The target is a gamma-glutamylcyclotransferase family protein from Alphaproteobacteria.

Target sequence: MTHRVFVYGTLKSGFPNHHLLKGCECFGGAASVPTYKMIENGFPVILPDPQGKPLAGEIYTVDDETLARLDRLEREGSSYDRKLIDVTLQLASGERLPTKAFIYVGREERFGRAFARGPFYETVNERGELDWKAGA

Starting minibinder: GAEALRRAVERYLEEARSAVPGFELADLEIVDDDFAVVVFRAPSGRLFYAVAQRLGPGRYAVALVSSPEPAKALEEKREDPPGAVDYDVPD

Predicted complex (target, then binder):
């Protein structure tokens, strides 16, 4: 079975954990429809926030085995939760297409204090999407 | 033990280099037989901090953390740090 995963941090191309996606098809660049706040503390963490911003990222097609490895990487159920969200694909043509993908979102009980303290990552691309580009 | 921790870090580095040519080990401190703190450097000069930890017999993990300082890294480890990659490494 195959799944789409939206990545916005260390799993992105050019970042150190990307090796877990070796051999997976890149479906393209994308933006999240839901909005988030982000903190950066060596790696990005996001929490849903209606006053936040969409995320810029990449979508990969993964099989069940790869999804299980990503769940272990993200400590799914403990540190992060895997959620199915709406995303908008950005095609090379300039066309934008709706689809769904999994995303890893920080758990409030794990990261809420860090989010209360800040500071928030604020770097956005041309479309106002949070674009984590520290590292690599 | 210490040797297996180092091997887990080396495996993480080899894999990270496959995605980021020039990624390198900048520092490694073995804190005890079950725990090490690590500094990696990206080609851009950016530092990535990590821990290596023994999860059980022959089972090790490398995880990104916010600081290489052992006391802070241990506190973060107790709170289930995200970003862990697991390895089977003989003790």
């Amino acid at each position: 079975m195959t799944h789409r995963v939206f990545v916005y941090g260390t799993l992105k191309s050019g970042f150190p954990n990307h090796h877990l996606l070796k051999g997976c098809e890149c479906f393209g660049g994308a933006a999240s429809v839901p909005t988030y706040k982000m903190i950066e503390n060596g790696f990005p963490v996001i929490l849903p926030d209606p006053q936040g911003k969409p995320l810029a990222g990449e979508i990969y097609t993964v099989d069940d085995e790869t999804l299980a490895r990503l769940d272990r990487l993200e400590r799914e159920g403990s540190s992060y939760d895997r959620k199915l969200i709406d995303v908008t694909l950005q095609l090379a043509s300039g066309e934008r297409l709706p689809t769904k993908a999994f995303i890893y979102v920080g758990r409030e009980e794990r990261f809420g204090r860090a989010f209360a303290r800040g500071p928030f990552y604020e770097t956005v691309n041309e479309r106002g999407e949070l674009d984590w580009k520290a590292g690599a | 033990g210490a040797e297996a921790l180092r091997r887990a870090v080396e495996r993480y580095l080899e894999e990270a280099r496959s995605a980021v040519p020039g990624f390198e080990l900048a520092d490694l401190e073995i804190v005890d037989d079950d725990f090490a703190v690590v500094v990696f450097r990206a080609p851009s000069g950016r530092l990535f901090y990590a821990v290596a930890q023994r999860l059980g017999p022959g089972r090790y993990a490398v995880a990104l953390v916010s600081s290489p300082e052992p006391a802070k890294a241990l506190e973060e480890k107790r709170e289930d740090p995200p970003g862990a990659v697991d390895y089977d490494v003989p003790d």

All structures and binding effects here were predicted rather than measured, and they could be mistaken.

The first mutant combined A16->P and F23->Y, and the prediction was that, should both be adopted, the target would be held far more weakly. Binder A16, in the first helix, and F23, in the following loop, had both rested against target P16. The mutant could not be placed reliably on the target. Proline lacks the backbone NH a helix needs, and tyrosine adds a polar hydroxyl, so either could have been responsible.

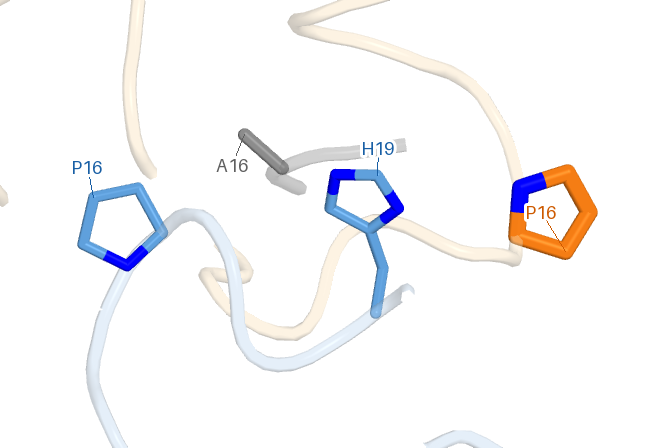
A16->P near target P16 and H19, with the mutant laid onto the earlier pose, the old side chain gray, the new one orange and target residues blue. The close-ups each come from a single predicted structure, whose polar contacts are dashed; a bond that most other predictions lack is treated as absent in the text.

Judged against the best design so far, still the starting one, the P70->A mutant had a looser predicted hold. Binder P70, in the second helix, had made no consistent contact, whereas alanine touched target G42, and binder S66 gained a backbone hydrogen bond there. However, binder R46 lost its salt bridge to target E40, and V20 left target F15. These losses may have outweighed the gains.

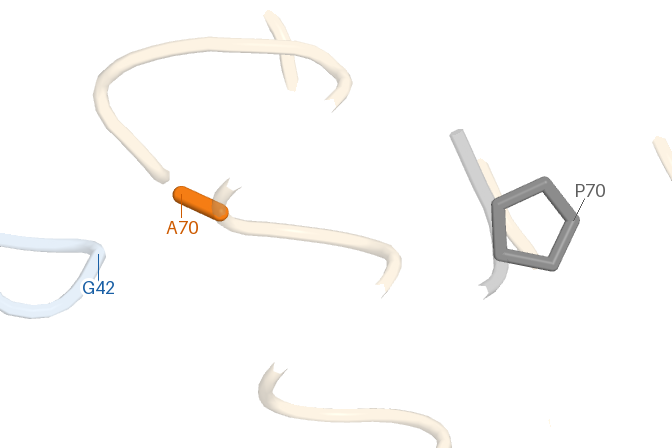
P70->A beside target G42, with the old binder laid onto the new pose.

Together, A16->P and L64->I left the modelled hold far looser. The binder shifted, and its new proline gave up target P16 and only grazed K22. In the fourth strand, isoleucine kept the leucine's contact with target T10 and added P16. Both mutants with proline at binder position 16 had fared badly, suggesting a disturbed helix, although that change was never tested alone.

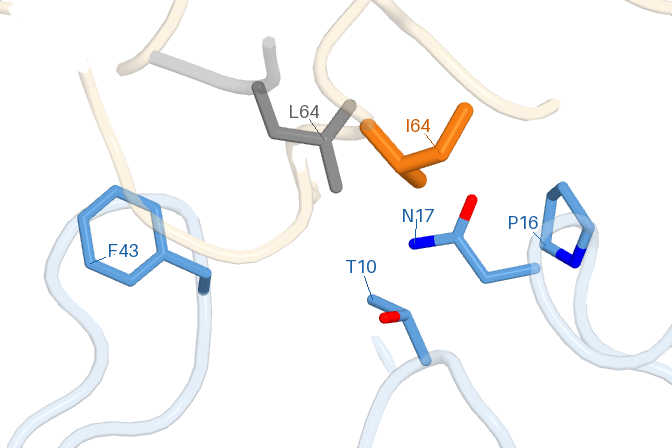
L64->I with target T10, P16, N17 and F43.

Introducing P81->V into the binder greatly decreased its predicted affinity. This loop proline had only brushed target R75, S79 and R110, yet the mutant had no dependable bound position. Such slight contacts did not explain the result, though proline's rigid ring may have helped shape the loop in this design.

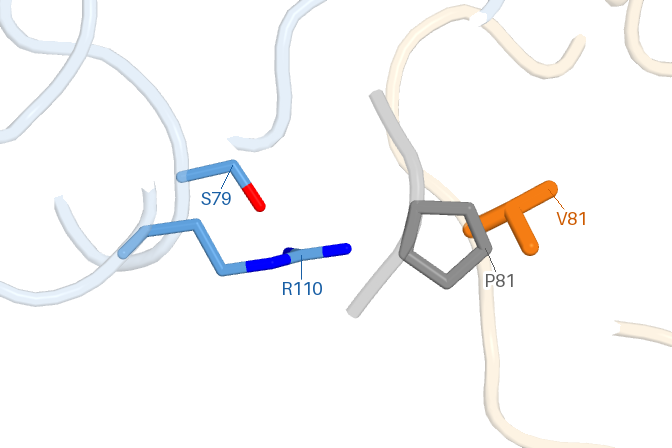
P81->V near target S79 and R110.

With V20->A and S44->D, the target was expected to be held more weakly. Binder V20 had lain against target G14 and F15, while the shorter alanine hardly reached G14. In another loop, binder S44 had hydrogen bonded to the backbone of target A136, and aspartate found no lasting partner. Each change removed a contact, so the cost could not be assigned to either.

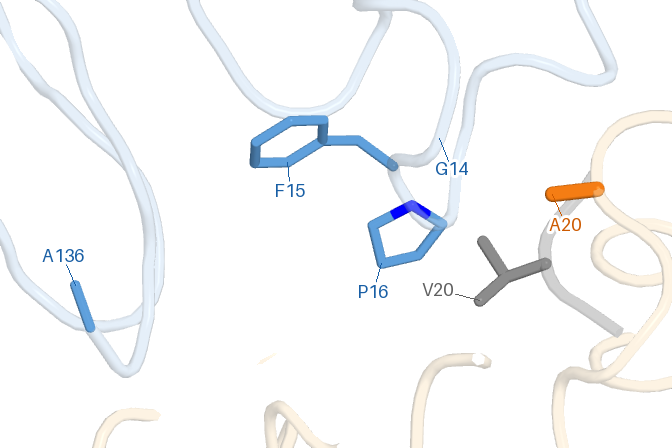
V20->A with target G14, F15, P16 and A136.

Compared with the starting design, the F23->L mutant had a firmer computed hold. Leucine sat against target P16 just as phenylalanine had, but binder Y12 and V20 now joined it there, and binder S18 reached target K22. The smaller, still nonpolar side chain may have let its neighbours settle around the proline ring. Although the R46 salt bridge and S44 hydrogen bond were lost, this became the best design so far.

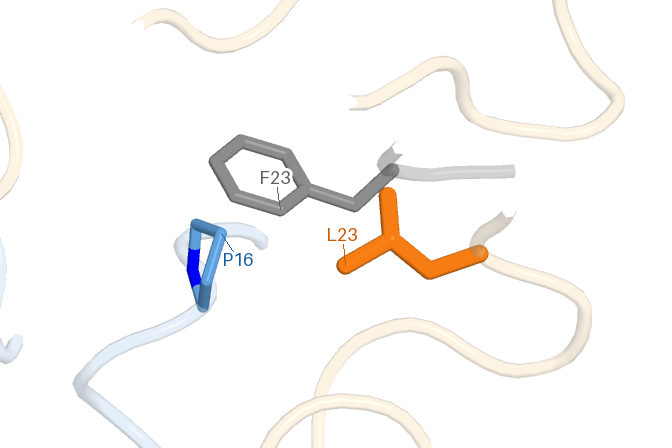
F23->L against target P16.

S18->D left the predicted hold about as it was. Serine, in the binder's first helix, had touched target K22, and aspartate kept that contact while adding a salt bridge. Pairing charges at a protein surface often gains little, because both give up favourable contact with water. The change was not kept.

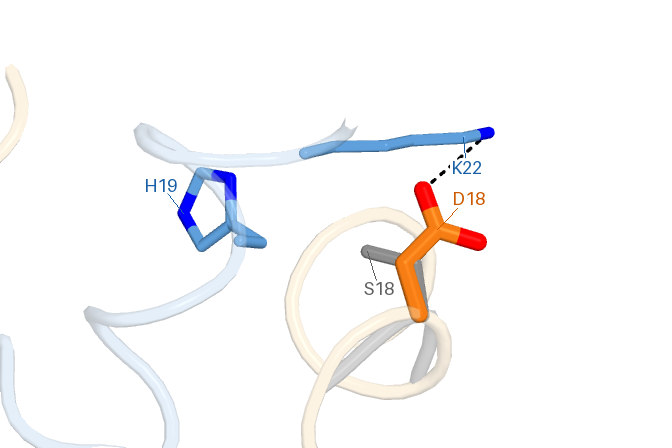
S18->D near target H19 and K22.

Introducing A84->N sharply lowered the predicted affinity. The backbone of binder A84, in the fifth strand, had hydrogen bonded to the backbone of target L73 and to R75. Asparagine kept the L73 bond but merely leaned on R75. Farther off, binder S18 and L23 lost touch with target K22 and P16, so the larger side chain may have altered how the whole binder sat.

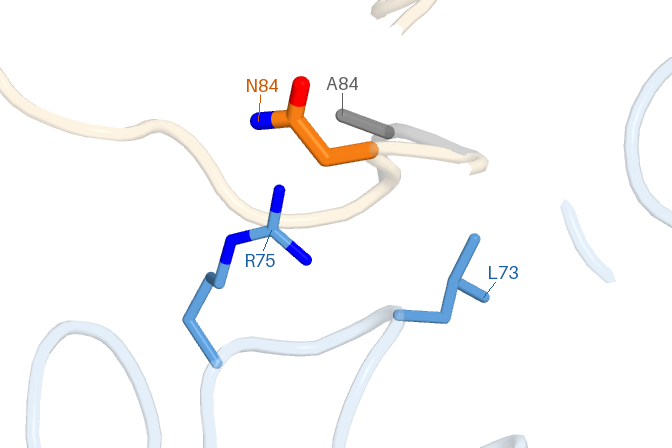
A84->N beside target L73 and R75.

Should E79->H be adopted, the models indicated, the target would be held much more weakly. Binder E79, in a loop, had formed a salt bridge with target R110, whereas histidine offered only a backbone hydrogen bond. Being mostly neutral, histidine is a poor substitute for a carboxylate beside arginine, which probably contributed to the drop.

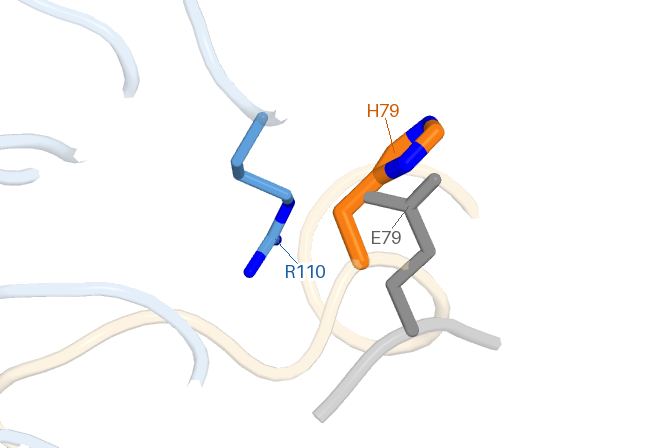
E79->H beside target R110.

Against the best design so far, the mutant carrying E15->I and F48->Y had a far looser predicted hold. Binder E15 had lain along target H19, and F48, in the third strand, had covered target F15 and P16. No trustworthy complex emerged. A hydroxyl could be unwelcome on that nonpolar patch, and isoleucine suits helices less well than glutamate, but the two effects could not be separated.

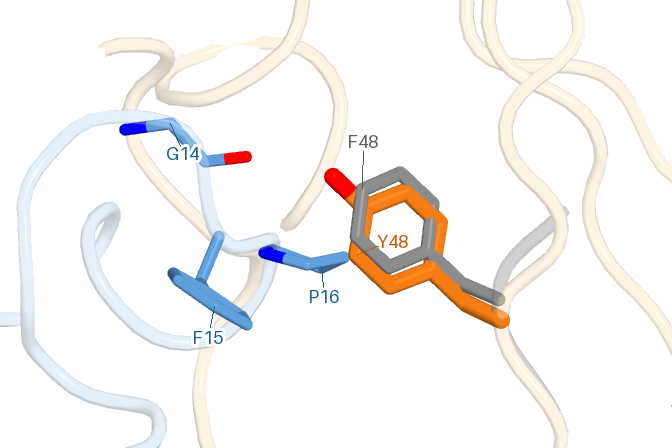
F48->Y near target G14, F15 and P16, with the mutant laid onto the earlier pose.

D86->S left the computed hold far looser. Binder D86, in the fifth strand, had formed a salt bridge with target R75, and with serine the binder's placement became uncertain. A short, neutral side chain cannot balance arginine's charge. Unlike the bridge to target K22, this one appeared to be an anchor.

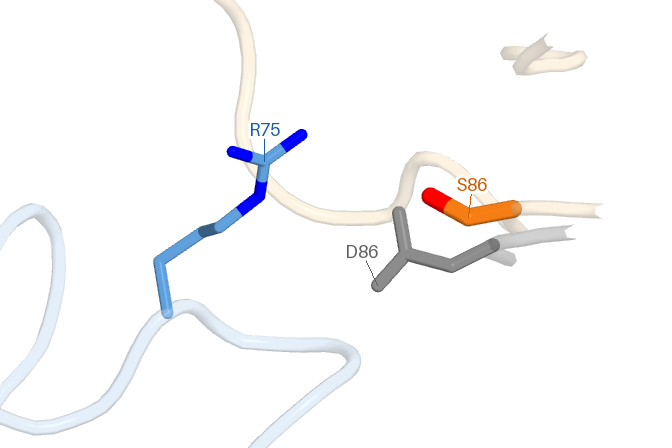
D86->S near target R75.

Introducing A84->Q greatly reduced the expected affinity. Glutamine kept alanine's backbone bond to target L73, and it both touched and hydrogen bonded to R75, while binder P70 lost target G42. The local contacts looked reasonable and did not explain so large a drop. Since asparagine had also fared badly, the position seemed to prefer a small side chain.

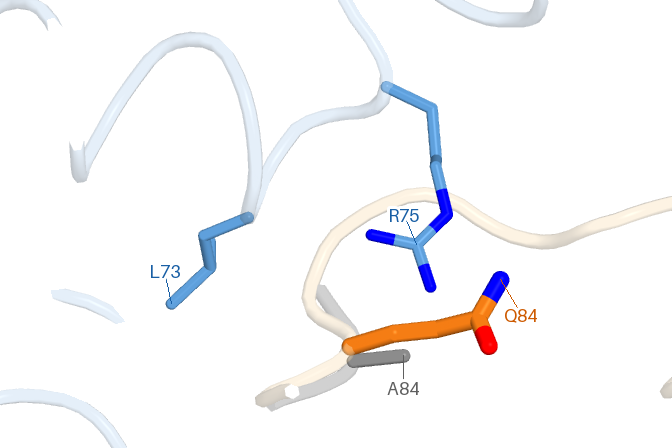
A84->Q beside target L73 and R75.

With V85->P, the target was predicted to be held far more weakly. Proline touched target L73 as valine had, but neighbouring binder D86 lost its salt bridge to target R75, and binder R59 came near that same positive charge. Proline restricts the backbone and may have bent the fifth strand, trading an attraction for a repulsion.

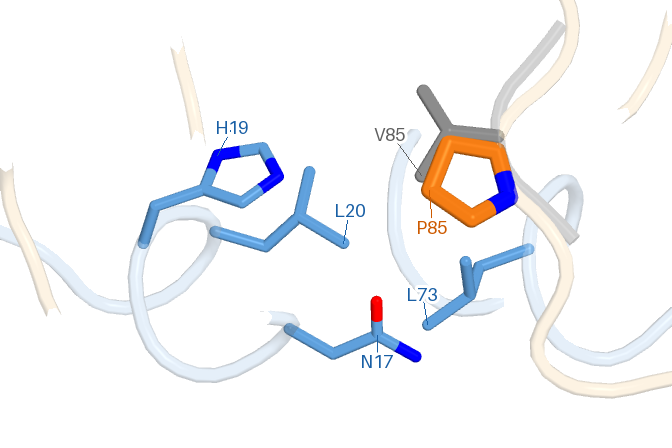
V85->P with target N17, H19, L20 and L73.

Measured against the best design so far in the models, the F48->S mutant's hold was much looser. The binder's phenylalanine had covered target F15 and P16, whereas serine scarcely reached P16. A small polar group probably could not replace the broad nonpolar face that lay against those rings.

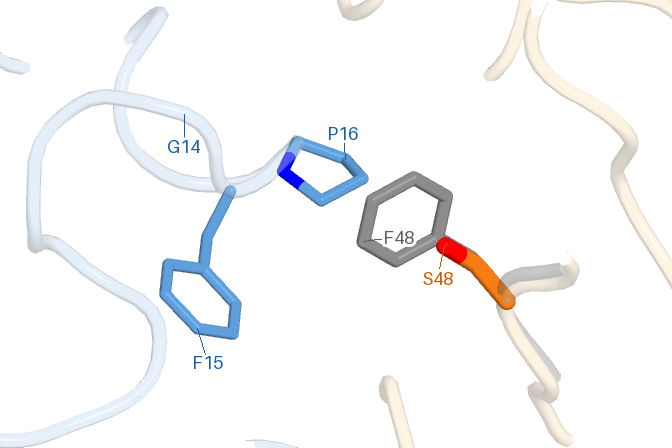
F48->S with target G14, F15 and P16.

P81->V, now made in the design carrying L23, left the predicted hold tighter. In this background binder P81 had rested on target F43, and valine did too, while the backbone of binder D80 gained a hydrogen bond to target R110. Releasing the proline may have let the loop adjust. The same change had done very badly with F23 present, so its effect evidently depended on the rest of the binder. This mutant became the best design so far.

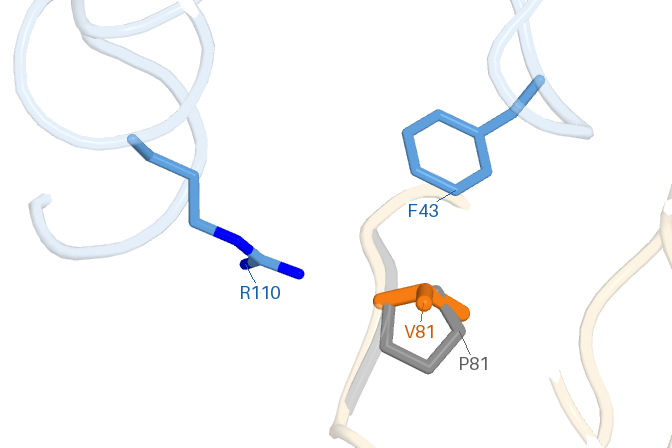
P81->V with target F43 and R110.

Introducing L64->I and E79->A decreased the modelled affinity. Binder L64 had touched target T10, P16 and N17, and isoleucine, which branches closer to the backbone, no longer reached N17. Alanine at binder position 79 gave up the salt bridge to target R110. That loss echoed the histidine mutant, but either change could have contributed, and neither was kept.

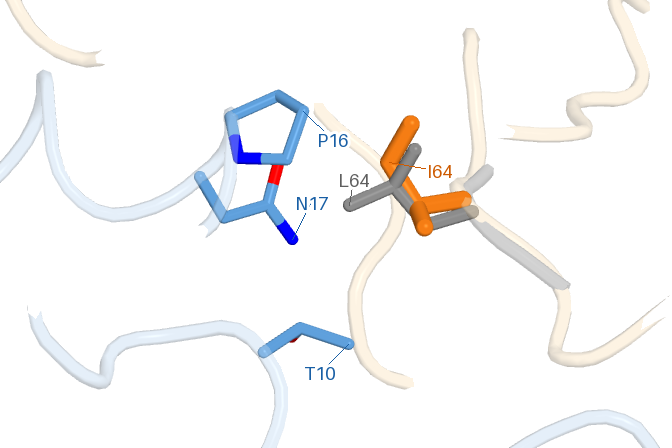
L64->I with target T10, P16 and N17.

Should L23->I and S66->R be adopted, the target was expected to be held far more weakly. Binder L23 had sat on target P16, while S66, in a loop, had touched target E40 and made backbone hydrogen bonds with G42 and G135. The mutant found no convincing position. Arginine may have been too bulky despite the nearby acid, or isoleucine may have fitted P16 poorly.

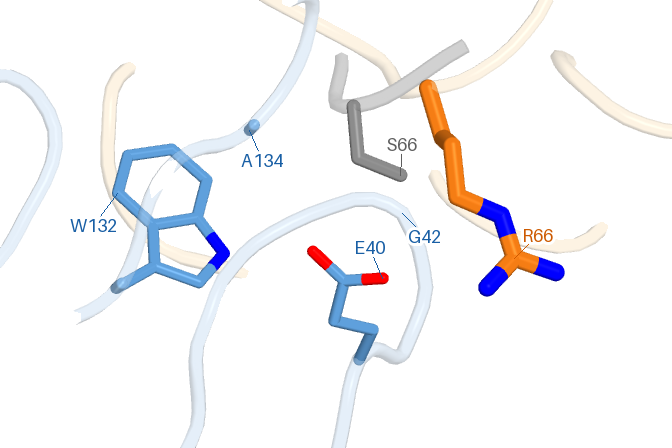
S66->R near target E40, G42, W132 and A134, with the mutant laid onto the earlier pose.

Judged against the best design so far, the mutant with S18->D and P70->A had a firmer predicted hold. Aspartate again added a salt bridge to target K22, and alanine kept proline's contact with target G42. Binder S66 lost its backbone bond to target G135 but gained hydrogen bonds to E40 and the G42 backbone. Singly, in earlier backgrounds, the first change had been neutral and the second harmful, so neither could take the credit alone. Both were carried forward.

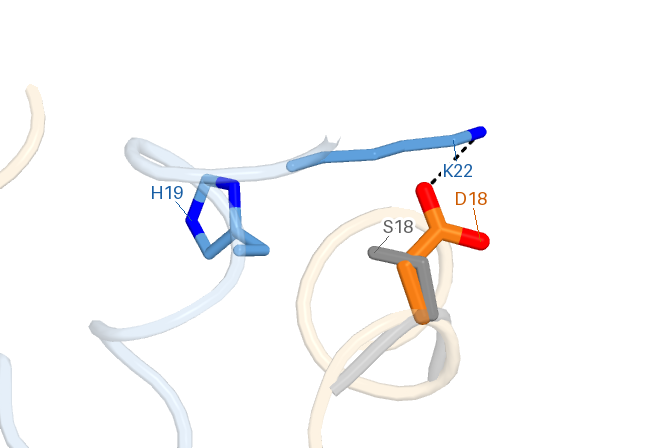
S18->D near target H19 and K22.

A19->D with V85->F left the computed hold far looser. Binder A19, in the first helix, had nestled against target P16, H18 and H19. Aspartate lost P16, and binder V20 slipped off target F15. At binder position 85, phenylalanine pressed against target N17, H19, L20 and L73, which valine had only skimmed. More contact had not helped, perhaps because the ring crowded the site or the new charge sat too near the nonpolar patch.

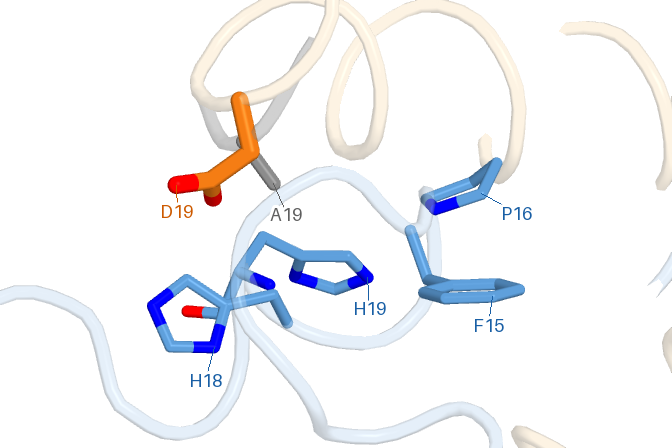
A19->D with target F15, P16, H18 and H19.

The best design overall carried S18->D, F23->L, P70->A and P81->V. It was predicted to bind far better than the starting design, with a confidently modelled interface.

Final minibinder: GAEALRRAVERYLEEARDAVPGLELADLEIVDDDFAVVVFRAPSGRLFYAVAQRLGPGRYAVALVSSPEAAKALEEKREDVPGAVDYDVPD

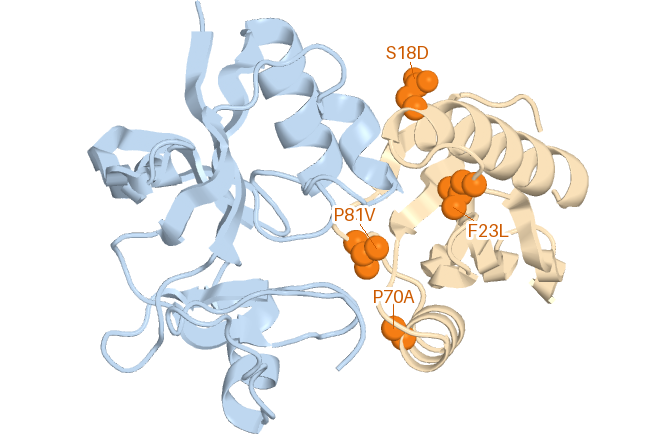
The final complex, with the target pale blue, the binder pale orange and side chains that differ from the start shown as orange spheres.

The predictions favoured a close, largely nonpolar cover over target F15 and P16, supplied by binder Y12, A16, A19, V20, L23, F48 and L64. Leucine was preferred to phenylalanine at position 23, while position 48 appeared to need its large hydrophobic ring. They also favoured acidic residues facing the target's arginines, with binder D80 and D86 at R75 and E79 at R110. Binder D18 paired with target K22, though that bridge made little difference by itself.

Elsewhere the models favoured compact residues that let backbones meet: binder G83 and A84 at target L73, and S66 at target G42, with A70 alongside. Binder V81 and P82 rested on target F43. The benefits seen with V81 and A70 came only in designs that already carried other changes.

The predictions argued against removing the acid at binder position 79 or 86, putting a larger amide at 84, shrinking F48 to serine, or placing proline at 85 and probably at 16. An added contact was worth little when the nonpolar cover or the arginine pairings were disturbed.